Side-chain substitutions in a minibinder against a DUF2383 protein

The target is a DUF2383 domain-containing protein from Latilactobacillus.

Target sequence: MPIQATTVPTTEYVIKLNRLLEKFVVFETVFDEYAQTCRNISLGKCLVNENLETLKLYFEQNLTVLRQFVAQAGSVEPPIVFEQINQELQNALADYVVATETMVDSLEGDELTVYQRIILGRSEQTVQRQRINQVLQAISKVSF

Starting binder sequence: MSPQEQLEEAQKEIKELADKDGNKGKEYIFEVAKELKKIADEGNLEYRQLYLEHLLFLLDNFDI

Predicted starting complex, target first:
Amino acid sequence: MPIQATTVPTTEYVIKLNRLLEKFVVFETVFDEYAQTCRNISLGKCLVNENLETLKLYFEQNLTVLRQFVAQAGSVEPPIVFEQINQELQNALADYVVATETMVDSLEGDELTVYQRIILGRSEQTVQRQRINQVLQAISKVSF
Amino acid sequence: MSPQEQLEEAQKEIKELADKDGNKGKEYIFEVAKELKKIADEGNLEYRQLYLEHLLFLLDNFDI
């Protein structure tokens, strides 16, 4: 049996994966900007309407969308050659969600303390980006 | 026209363009994001907020 005849051809999988990761970059960018908003609030360099309560609502809204996105990414069926690599991708995306959940739970209390906790969560999100980059490298070596 | 109104008009144009040619709608949505980020990165807090709003619009309309 050719590997491409199982569930999804290699080319189709790579195209879908690239599309998913382009959208994921937008999520990463959104959370980068929210972390900057936390910093601005802690330094008193924020817009009048920027506060931790509103920021938490935005984080929660985007966390909900992120969860739906990660679930959709998990429905993409890889060809056999990418099964293990795809599992690592799904694990990294799931752990990114966990890091984001921890950040949302940290958005209460003193503004400086909140920002310090957000920085730690951002660090964990960065670890998951590094895992995703390793997935991309592994796919590149198989795909050419 | 205020920066907020300019962004709303651009987003309307993105949707109209996407109805005719999805690839051009996708190109324009990212072009607007680049322009907003450039001004936001210069320290303009209003444009940083507009950039964030446009990223949320992008998430809602990425597959146009």

Every structure and outcome here is a computed prediction, not a laboratory measurement.

The first mutant, L59W/F62E, has weaker predicted binding than the starting design, which serves as the reference until a mutant improves on it. In the binder, Leu59 rests against the target's Lys23, Val26 and Phe27, and Phe62 lies on target Glu22 and Lys23. The mutant cannot be placed reliably. Tryptophan may be too bulky for the leucine's space, and the new glutamate may be repelled by target Glu22.

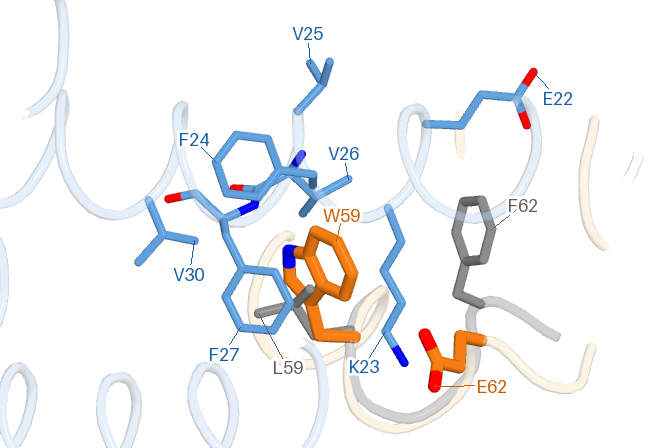
L59W/F62E overlaid on the reference pose near target Glu22, Lys23, Val26 and Phe27, with old side chains in gray, new ones in orange and target residues in blue. Dashes in these pictures mark polar contacts in a single prediction; a bond that most other predictions lack is treated as absent in the text.

With K26Q/K37T, predicted binding is much weaker. Both lysines belong to the binder's second helix, where Lys26 has no consistent partner and Lys37 only grazes target Glu33. No dependable binding arrangement emerges for the mutant. Losing positive charge near an acidic surface could matter, but such sparse contacts do not explain so large a drop.

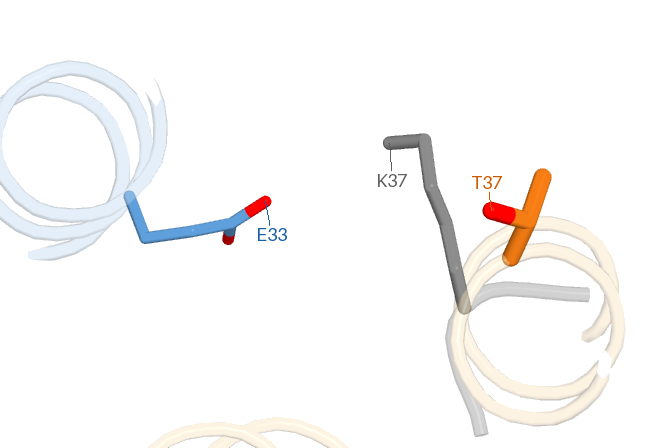
K37T overlaid on the reference pose beside target Glu33.

L45N/L52K/L55Y also makes predicted binding much weaker. These leucines line the binder's third helix, with Leu45 on target Leu47, Leu52 on target Val30 and Tyr34, and Leu55 on target Val26 and Val30. The mutant's position is uncertain. Introducing polar, charged and bulkier side chains all at once probably disrupts a well-matched hydrophobic face.

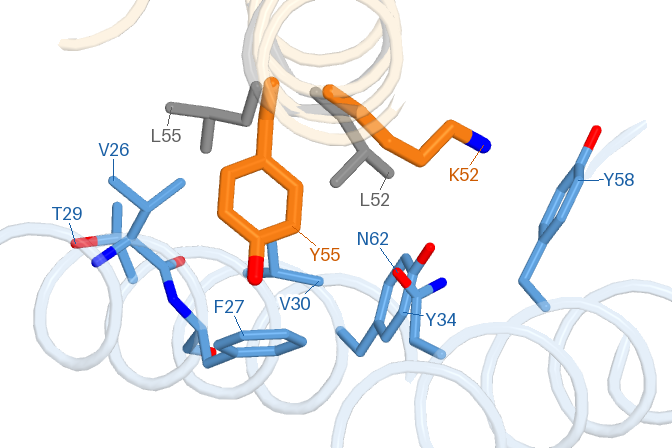
L55Y and L52K overlaid on the reference pose near target Val26, Val30 and Tyr34.

Predicted binding is weaker for R48M/L55V/F62D. In the reference, binder Arg48 forms a hydrogen bond to target Thr37 and a salt bridge to target Glu50, neither of which methionine can reproduce. Valine offers less reach toward the target's valines, and aspartate would put an acid near target Glu22. Any of these could contribute, though the mutant yields no trustworthy complex to inspect.

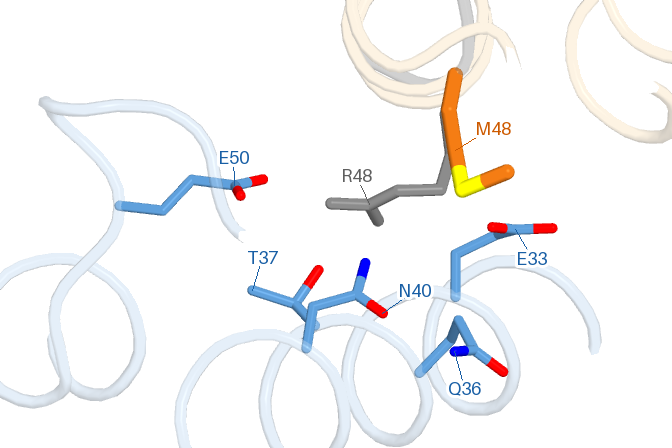
R48M overlaid on the reference pose among target Glu33, Gln36, Thr37 and Glu50.

G22E/L52R/L58Y gives much stronger predicted binding and becomes the reference. Where binder Leu52 touched target Val30 and Tyr34, Arg52 lies along target Glu33 and Tyr34, hydrogen-bonds to Thr37 and pairs with Glu50. Binder Tyr58 keeps the leucine's contact with target Val26 and adds Lys23, while the binder's new Glu22 brushes target Arg19, where glycine had no lasting contact. The binder also shifts, bringing its Leu56 against target Gln61 and Asn62 and giving its Leu59 a backbone hydrogen bond to target Lys23. Broader coverage and complementary charge plausibly help, but no single substitution can take the credit.

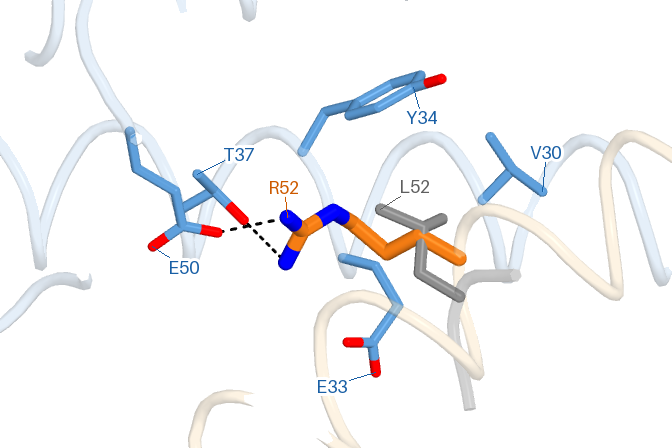
L52R with target Val30, Glu33, Tyr34, Thr37 and Glu50.

Adding I29W/D63P makes predicted binding stronger, and both substitutions are carried forward. Binder position 29 has no persistent target contact as either residue. In the binder's terminal loop, Pro63 gives up the aspartate's hydrogen bond to target Gln72 and only skims Arg19 and Lys23. Binder Glu22 now forms a salt bridge with target Arg19, although binder Tyr51 and Leu56 lose their packing against target Thr29 and Gln61, respectively. Proline may steady the loop, but the contacts give no clear explanation.

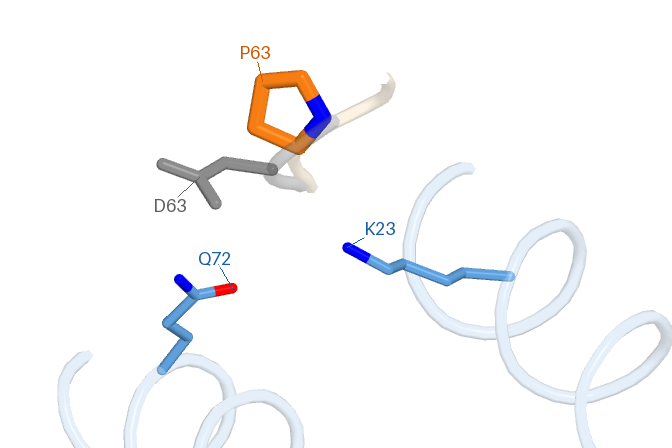
D63P with target Lys23 and Gln72.

For R48L/R52W, predicted binding is much weaker. The reference's Arg48 and Arg52 form salt bridges with target Glu33 and Glu50, respectively. The mutant settles on a different surface, with its Leu48 against target Val14, Leu17 and Asn18 and its Trp52 among target residues including Leu21, Phe24 and Ile132. Exchanging both charges for hydrophobic groups may remove what steers this helix to its original site.

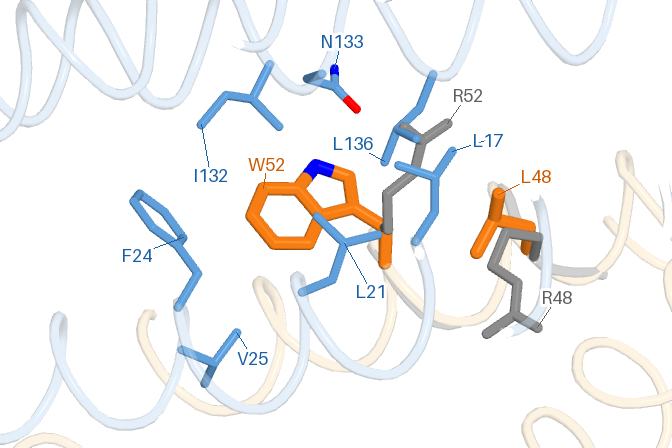
R52W and R48L, with the old binder overlaid on the new pose, near target Leu17, Leu21, Phe24 and Ile132.

E22D/L59V leaves predicted binding much weaker. Aspartate keeps the charge of binder Glu22 but is one carbon shorter, and the salt bridge to target Arg19 disappears. Binder Val59 retains the backbone hydrogen bond to target Lys23 and the contacts with Val26 and Phe27, but trades packing against Lys23 for Val65. Side-chain length may matter at either site.

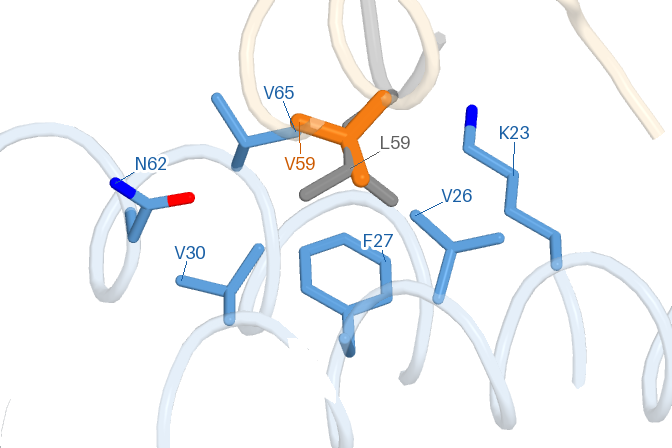
L59V with target Lys23, Val26, Phe27 and Val65.

Much weaker predicted binding also follows from L59A/I64V. In the reference, Leu59 fills the space by target Lys23, Val26 and Phe27, and the terminal Ile64 nestles against target Arg19, Leu20, Phe69 and Gln72. Both substitutions remove hydrophobic bulk, which probably leaves these patches underfilled, and the mutant has no well-defined placement.

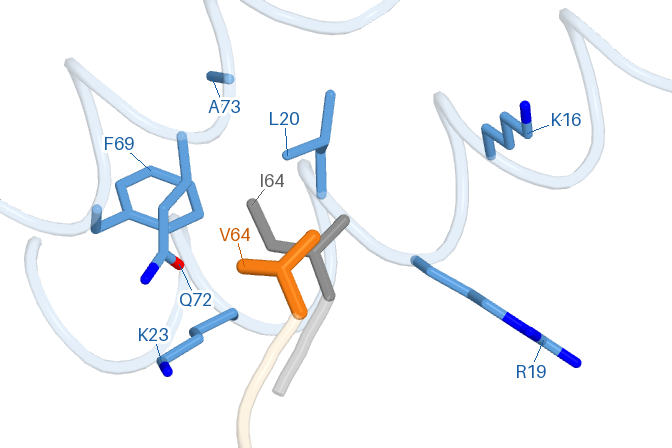
I64V with target Arg19, Leu20, Phe69 and Gln72.

The Y51K/L56F mutant is predicted to bind much more weakly. Binder Tyr51 normally leans on target Glu33, and binder Leu56 makes glancing contact with target Gln61 and Asn62. Lysine would complement the glutamate's charge but lacks the ring's flat surface, while phenylalanine may crowd a polar spot. Both ideas are tentative because the modelled complex is unreliable.

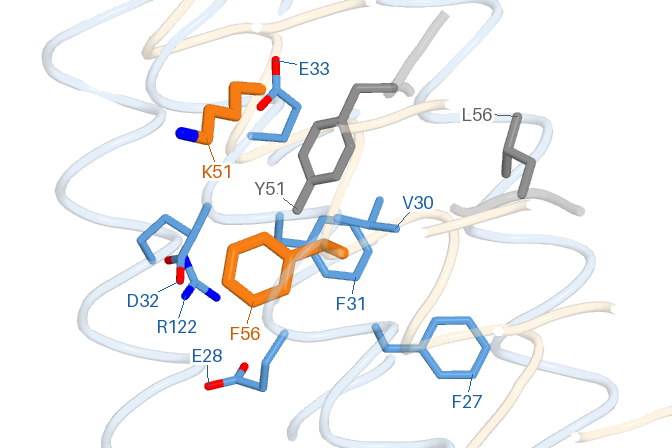
L56F and Y51K overlaid on the reference pose, with target Phe27, Val30, Phe31 and Glu33.

With R48A/R52E/Y58L, predicted binding is again much weaker, and the binder finds no convincing position. Alanine cannot keep the salt bridge to target Glu33, glutamate would face target Glu50 with a like charge, and leucine replaces the ring that covered target Lys23 and Val26. Repulsion from the acidic patch is a plausible part of the loss.

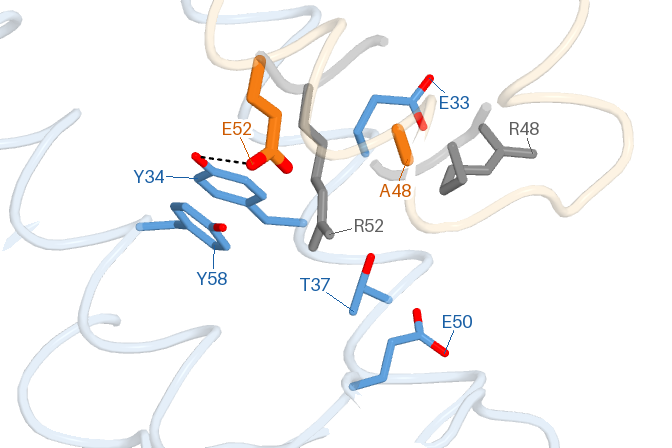
R52E and R48A with target Glu33, Tyr34, Thr37 and Glu50.

Q49D/L55I has much weaker predicted binding. Binder Gln49 lightly touches target Leu47 and Tyr58, whereas Asp49 holds no stable contact. Binder Ile55 stays on target Val26 and Val30 but loses Thr29. The binder's Arg48 and Arg52 gain salt bridges, yet its Glu22 parts from target Arg19 and its Leu45 from target Cys46. Isoleucine branches closer to the backbone than leucine and may seat the helix differently, and the added acid may also be costly.

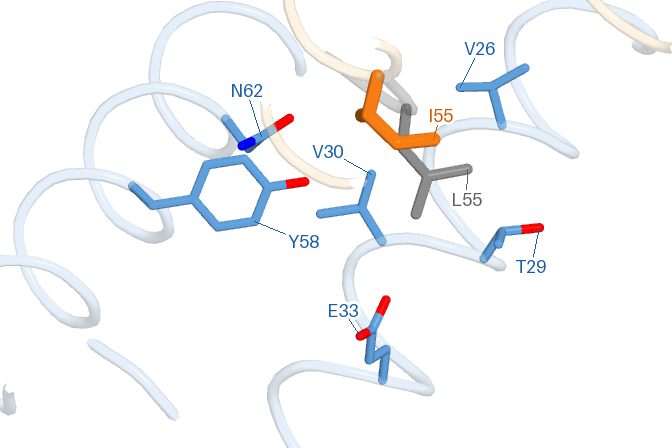
L55I with target Val26, Thr29 and Val30.

Predicted binding is weaker with L55V/I64L. Binder Val55 keeps target Val30 and picks up target Tyr58 but leaves Val26 and Thr29, while binder Leu64 holds the isoleucine's contacts except target Arg19. The binder's Trp29 and Phe30 come onto target Val26 as its Leu45 and Tyr51 lose their packing. This suggests that the binder rocks toward its second helix, gaining less than it gives up.

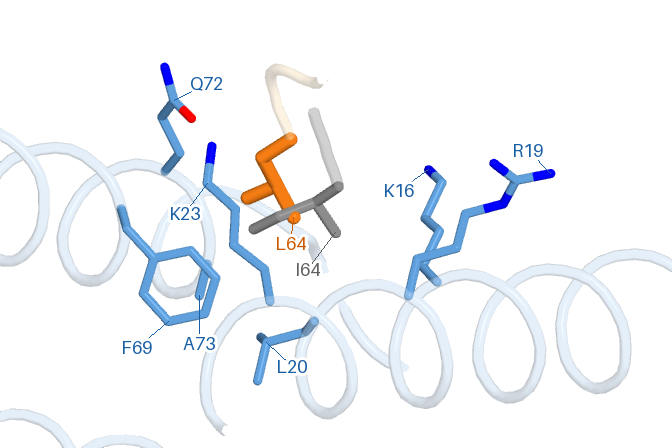
I64L with target Arg19, Leu20, Phe69 and Gln72.

Q49I/R52P makes predicted binding much weaker. Binder Gln49 makes only light contact, but Arg52 lies against target Tyr34 and pairs with target Glu50. Proline lacks both that charge and the backbone amide hydrogen a helix relies on. It probably distorts the third helix, which would fit the mutant's poorly defined placement.

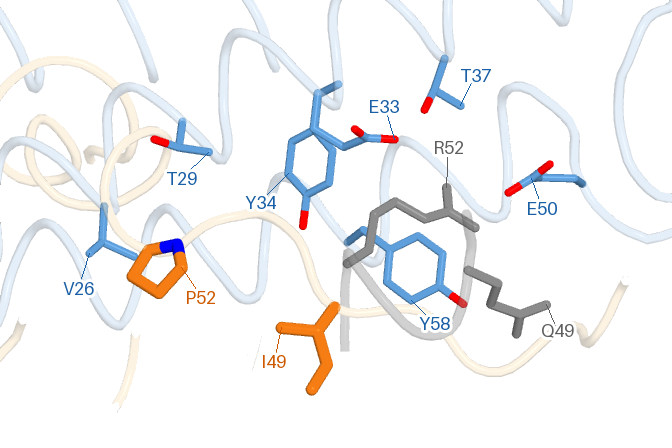
R52P and Q49I overlaid on the reference pose near target Tyr34, Glu50 and Tyr58.

R52I/L56N makes predicted binding much stronger, and this mutant becomes the reference. Binder Ile52 gives up the salt bridge to target Glu50 and sits against Glu33 and Tyr34. Binder Asn56 replaces a loosely touching leucine and hydrogen-bonds to target Tyr34 and Asn62. Nearby, binder Lys37 gains a salt bridge to target Glu33, and binder Arg48 reaches target Gln36 and the Glu33 backbone, though binder Ile64 loses target Arg19. The Glu50 bridge appears dispensable here, perhaps because a compact residue at 52 and an amide at 56 together allow a closer fit.

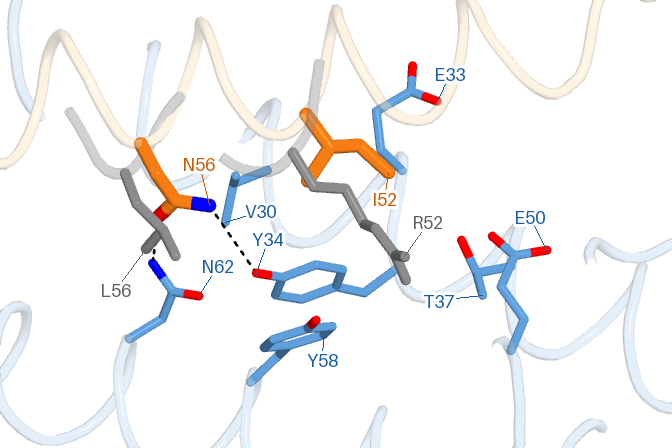
R52I/L56N with target Glu33, Tyr34, Glu50 and Asn62.

Against this reference, R48L/I64V has much weaker predicted binding. Binder Arg48 engages both the charge and the backbone of target Glu33, lies along Gln36 and hydrogen-bonds to Thr37. A leucine side chain can supply none of those polar interactions, and valine at 64 offers less surface to target Leu20, Lys23, Phe69 and Gln72. Either loss could explain why the mutant has no reliable binding mode.

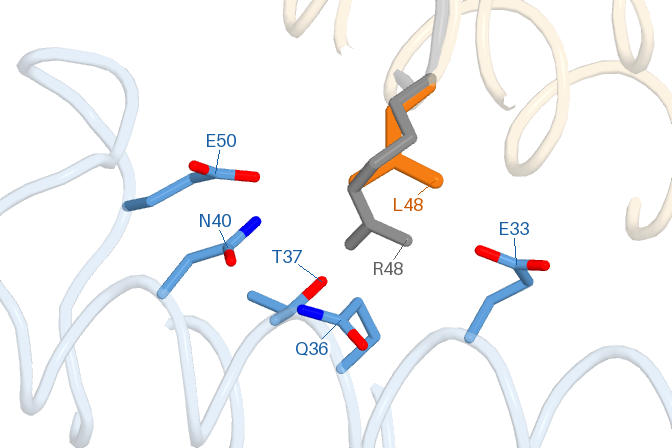
R48L overlaid on the reference pose near target Glu33, Gln36 and Thr37.

For E22W/Q49L, predicted binding is much weaker. Binder Trp22 still touches target Arg19 but cannot form the glutamate's salt bridge, and binder Leu49 meets target Leu47 as glutamine did. Although binder Ile64 gains target Ala73, target Glu33 loses its bridge to binder Lys37 and its backbone hydrogen bond to binder Arg48, and binder Leu45 leaves target Cys46. Keeping the same neighbors seems insufficient when the polar interactions go.

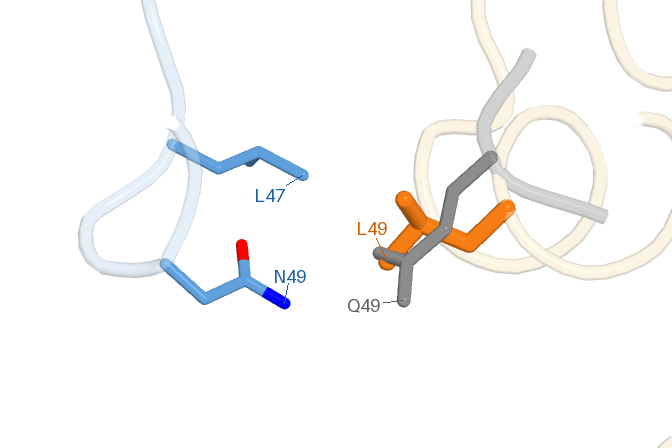
Q49L with target Leu47 and Asn49.

L45S/Q49F/N56D likewise gives much weaker predicted binding. The binder shifts, and its residues 45 and 49 let go of the target loop carrying Cys46 and Leu47. Binder Asp56 preserves the hydrogen bonds to target Tyr34 and Asn62, but binder Lys37 and Arg48 lose contacts around target Glu33 and Gln36. The cause could be the released loop, the extra negative charge, or both.

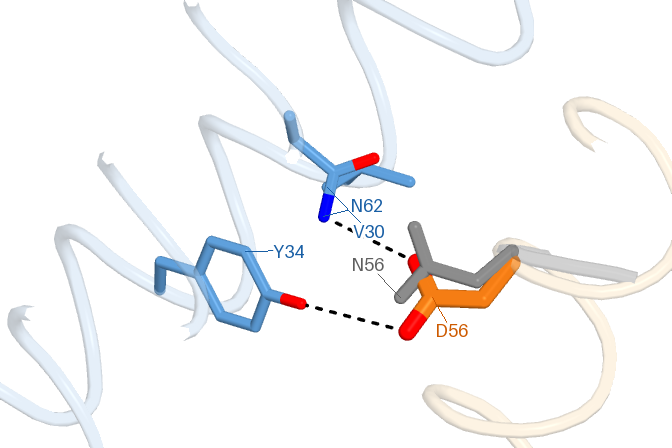
N56D with target Val30, Tyr34 and Asn62.

Predicted binding is much weaker for K37I/I52L/L55S, whose position on the target is unresolved. The substitutions remove the lysine paired with target Glu33, reshape the side chain against target Glu33 and Tyr34, and put a small polar serine where leucine covered target Val26, Thr29 and Val30. Losing that hydrophobic cover is a likely contributor, though the effects cannot be separated.

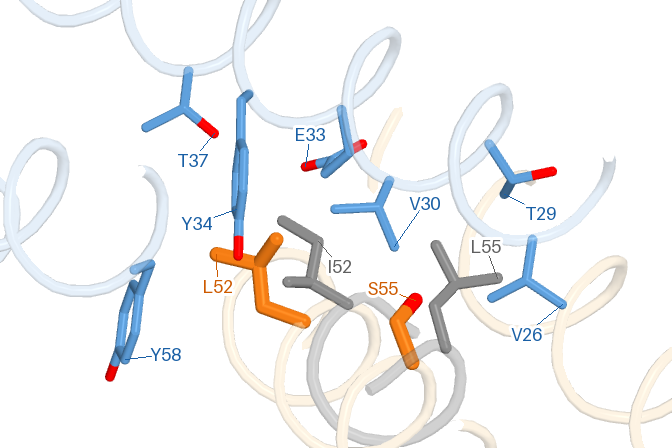
I52L and L55S with target Val26, Thr29, Val30, Glu33 and Tyr34.

The best design overall is the reference established by R52I/L56N. It differs from the start by G22E/I29W/L52I/L56N/L58Y/D63P, its predicted binding is much stronger than the start's, and its interface is modelled with confidence.

Its sequence is: MSPQEQLEEAQKEIKELADKDENKGKEYWFEVAKELKKIADEGNLEYRQLYIEHLNFYLDNFPI

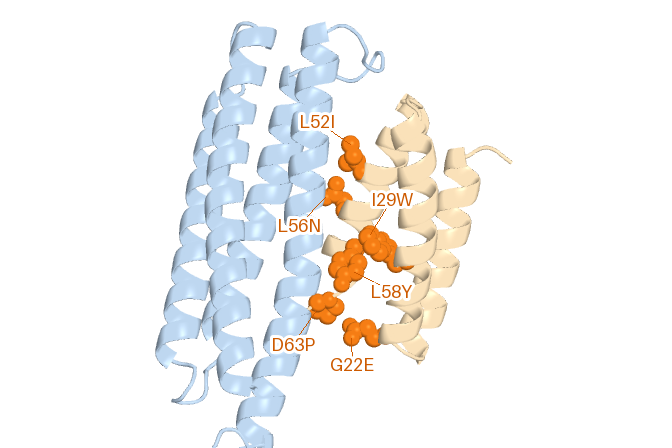
The whole final complex, with the target in pale blue, the binder in pale orange and side chains that differ from the start as orange spheres.

Every mutant combines substitutions, so what this target wants at any one position is an inference. The predictions favor a hydrophobic stripe on the binder's third helix: Leu55 and Leu59 over target Val26, Phe27 and Val30, flanked by binder Tyr51 and Tyr58. At one end, binder Leu45 and Gln49 meet the target's Leu47 loop, and at the other, binder Ile64 covers target Leu20 and Phe69. Binder Phe62 and Pro63 add backbone hydrogen bonds to target Lys23 and Arg19.

Around that stripe, the predictions favor matched polar partners: binder Arg48 and Lys37 for target Glu33, binder Glu22 for target Arg19, and a neutral amide at binder position 56 for target Tyr34 and Asn62. Binder position 52 appears to depend on its neighbors, accepting arginine alongside Leu56 but faring best as isoleucine alongside Asn56.

The predictions disfavor mutants that resize or rebranch binder Leu55, Leu59 or Ile64, make position 45 polar, replace Gln49, shorten Glu22, or remove the charge at 22, 37 or 48. They also argue against acids at binder positions 49, 52, 56 and 62, and against tryptophan or proline at 52.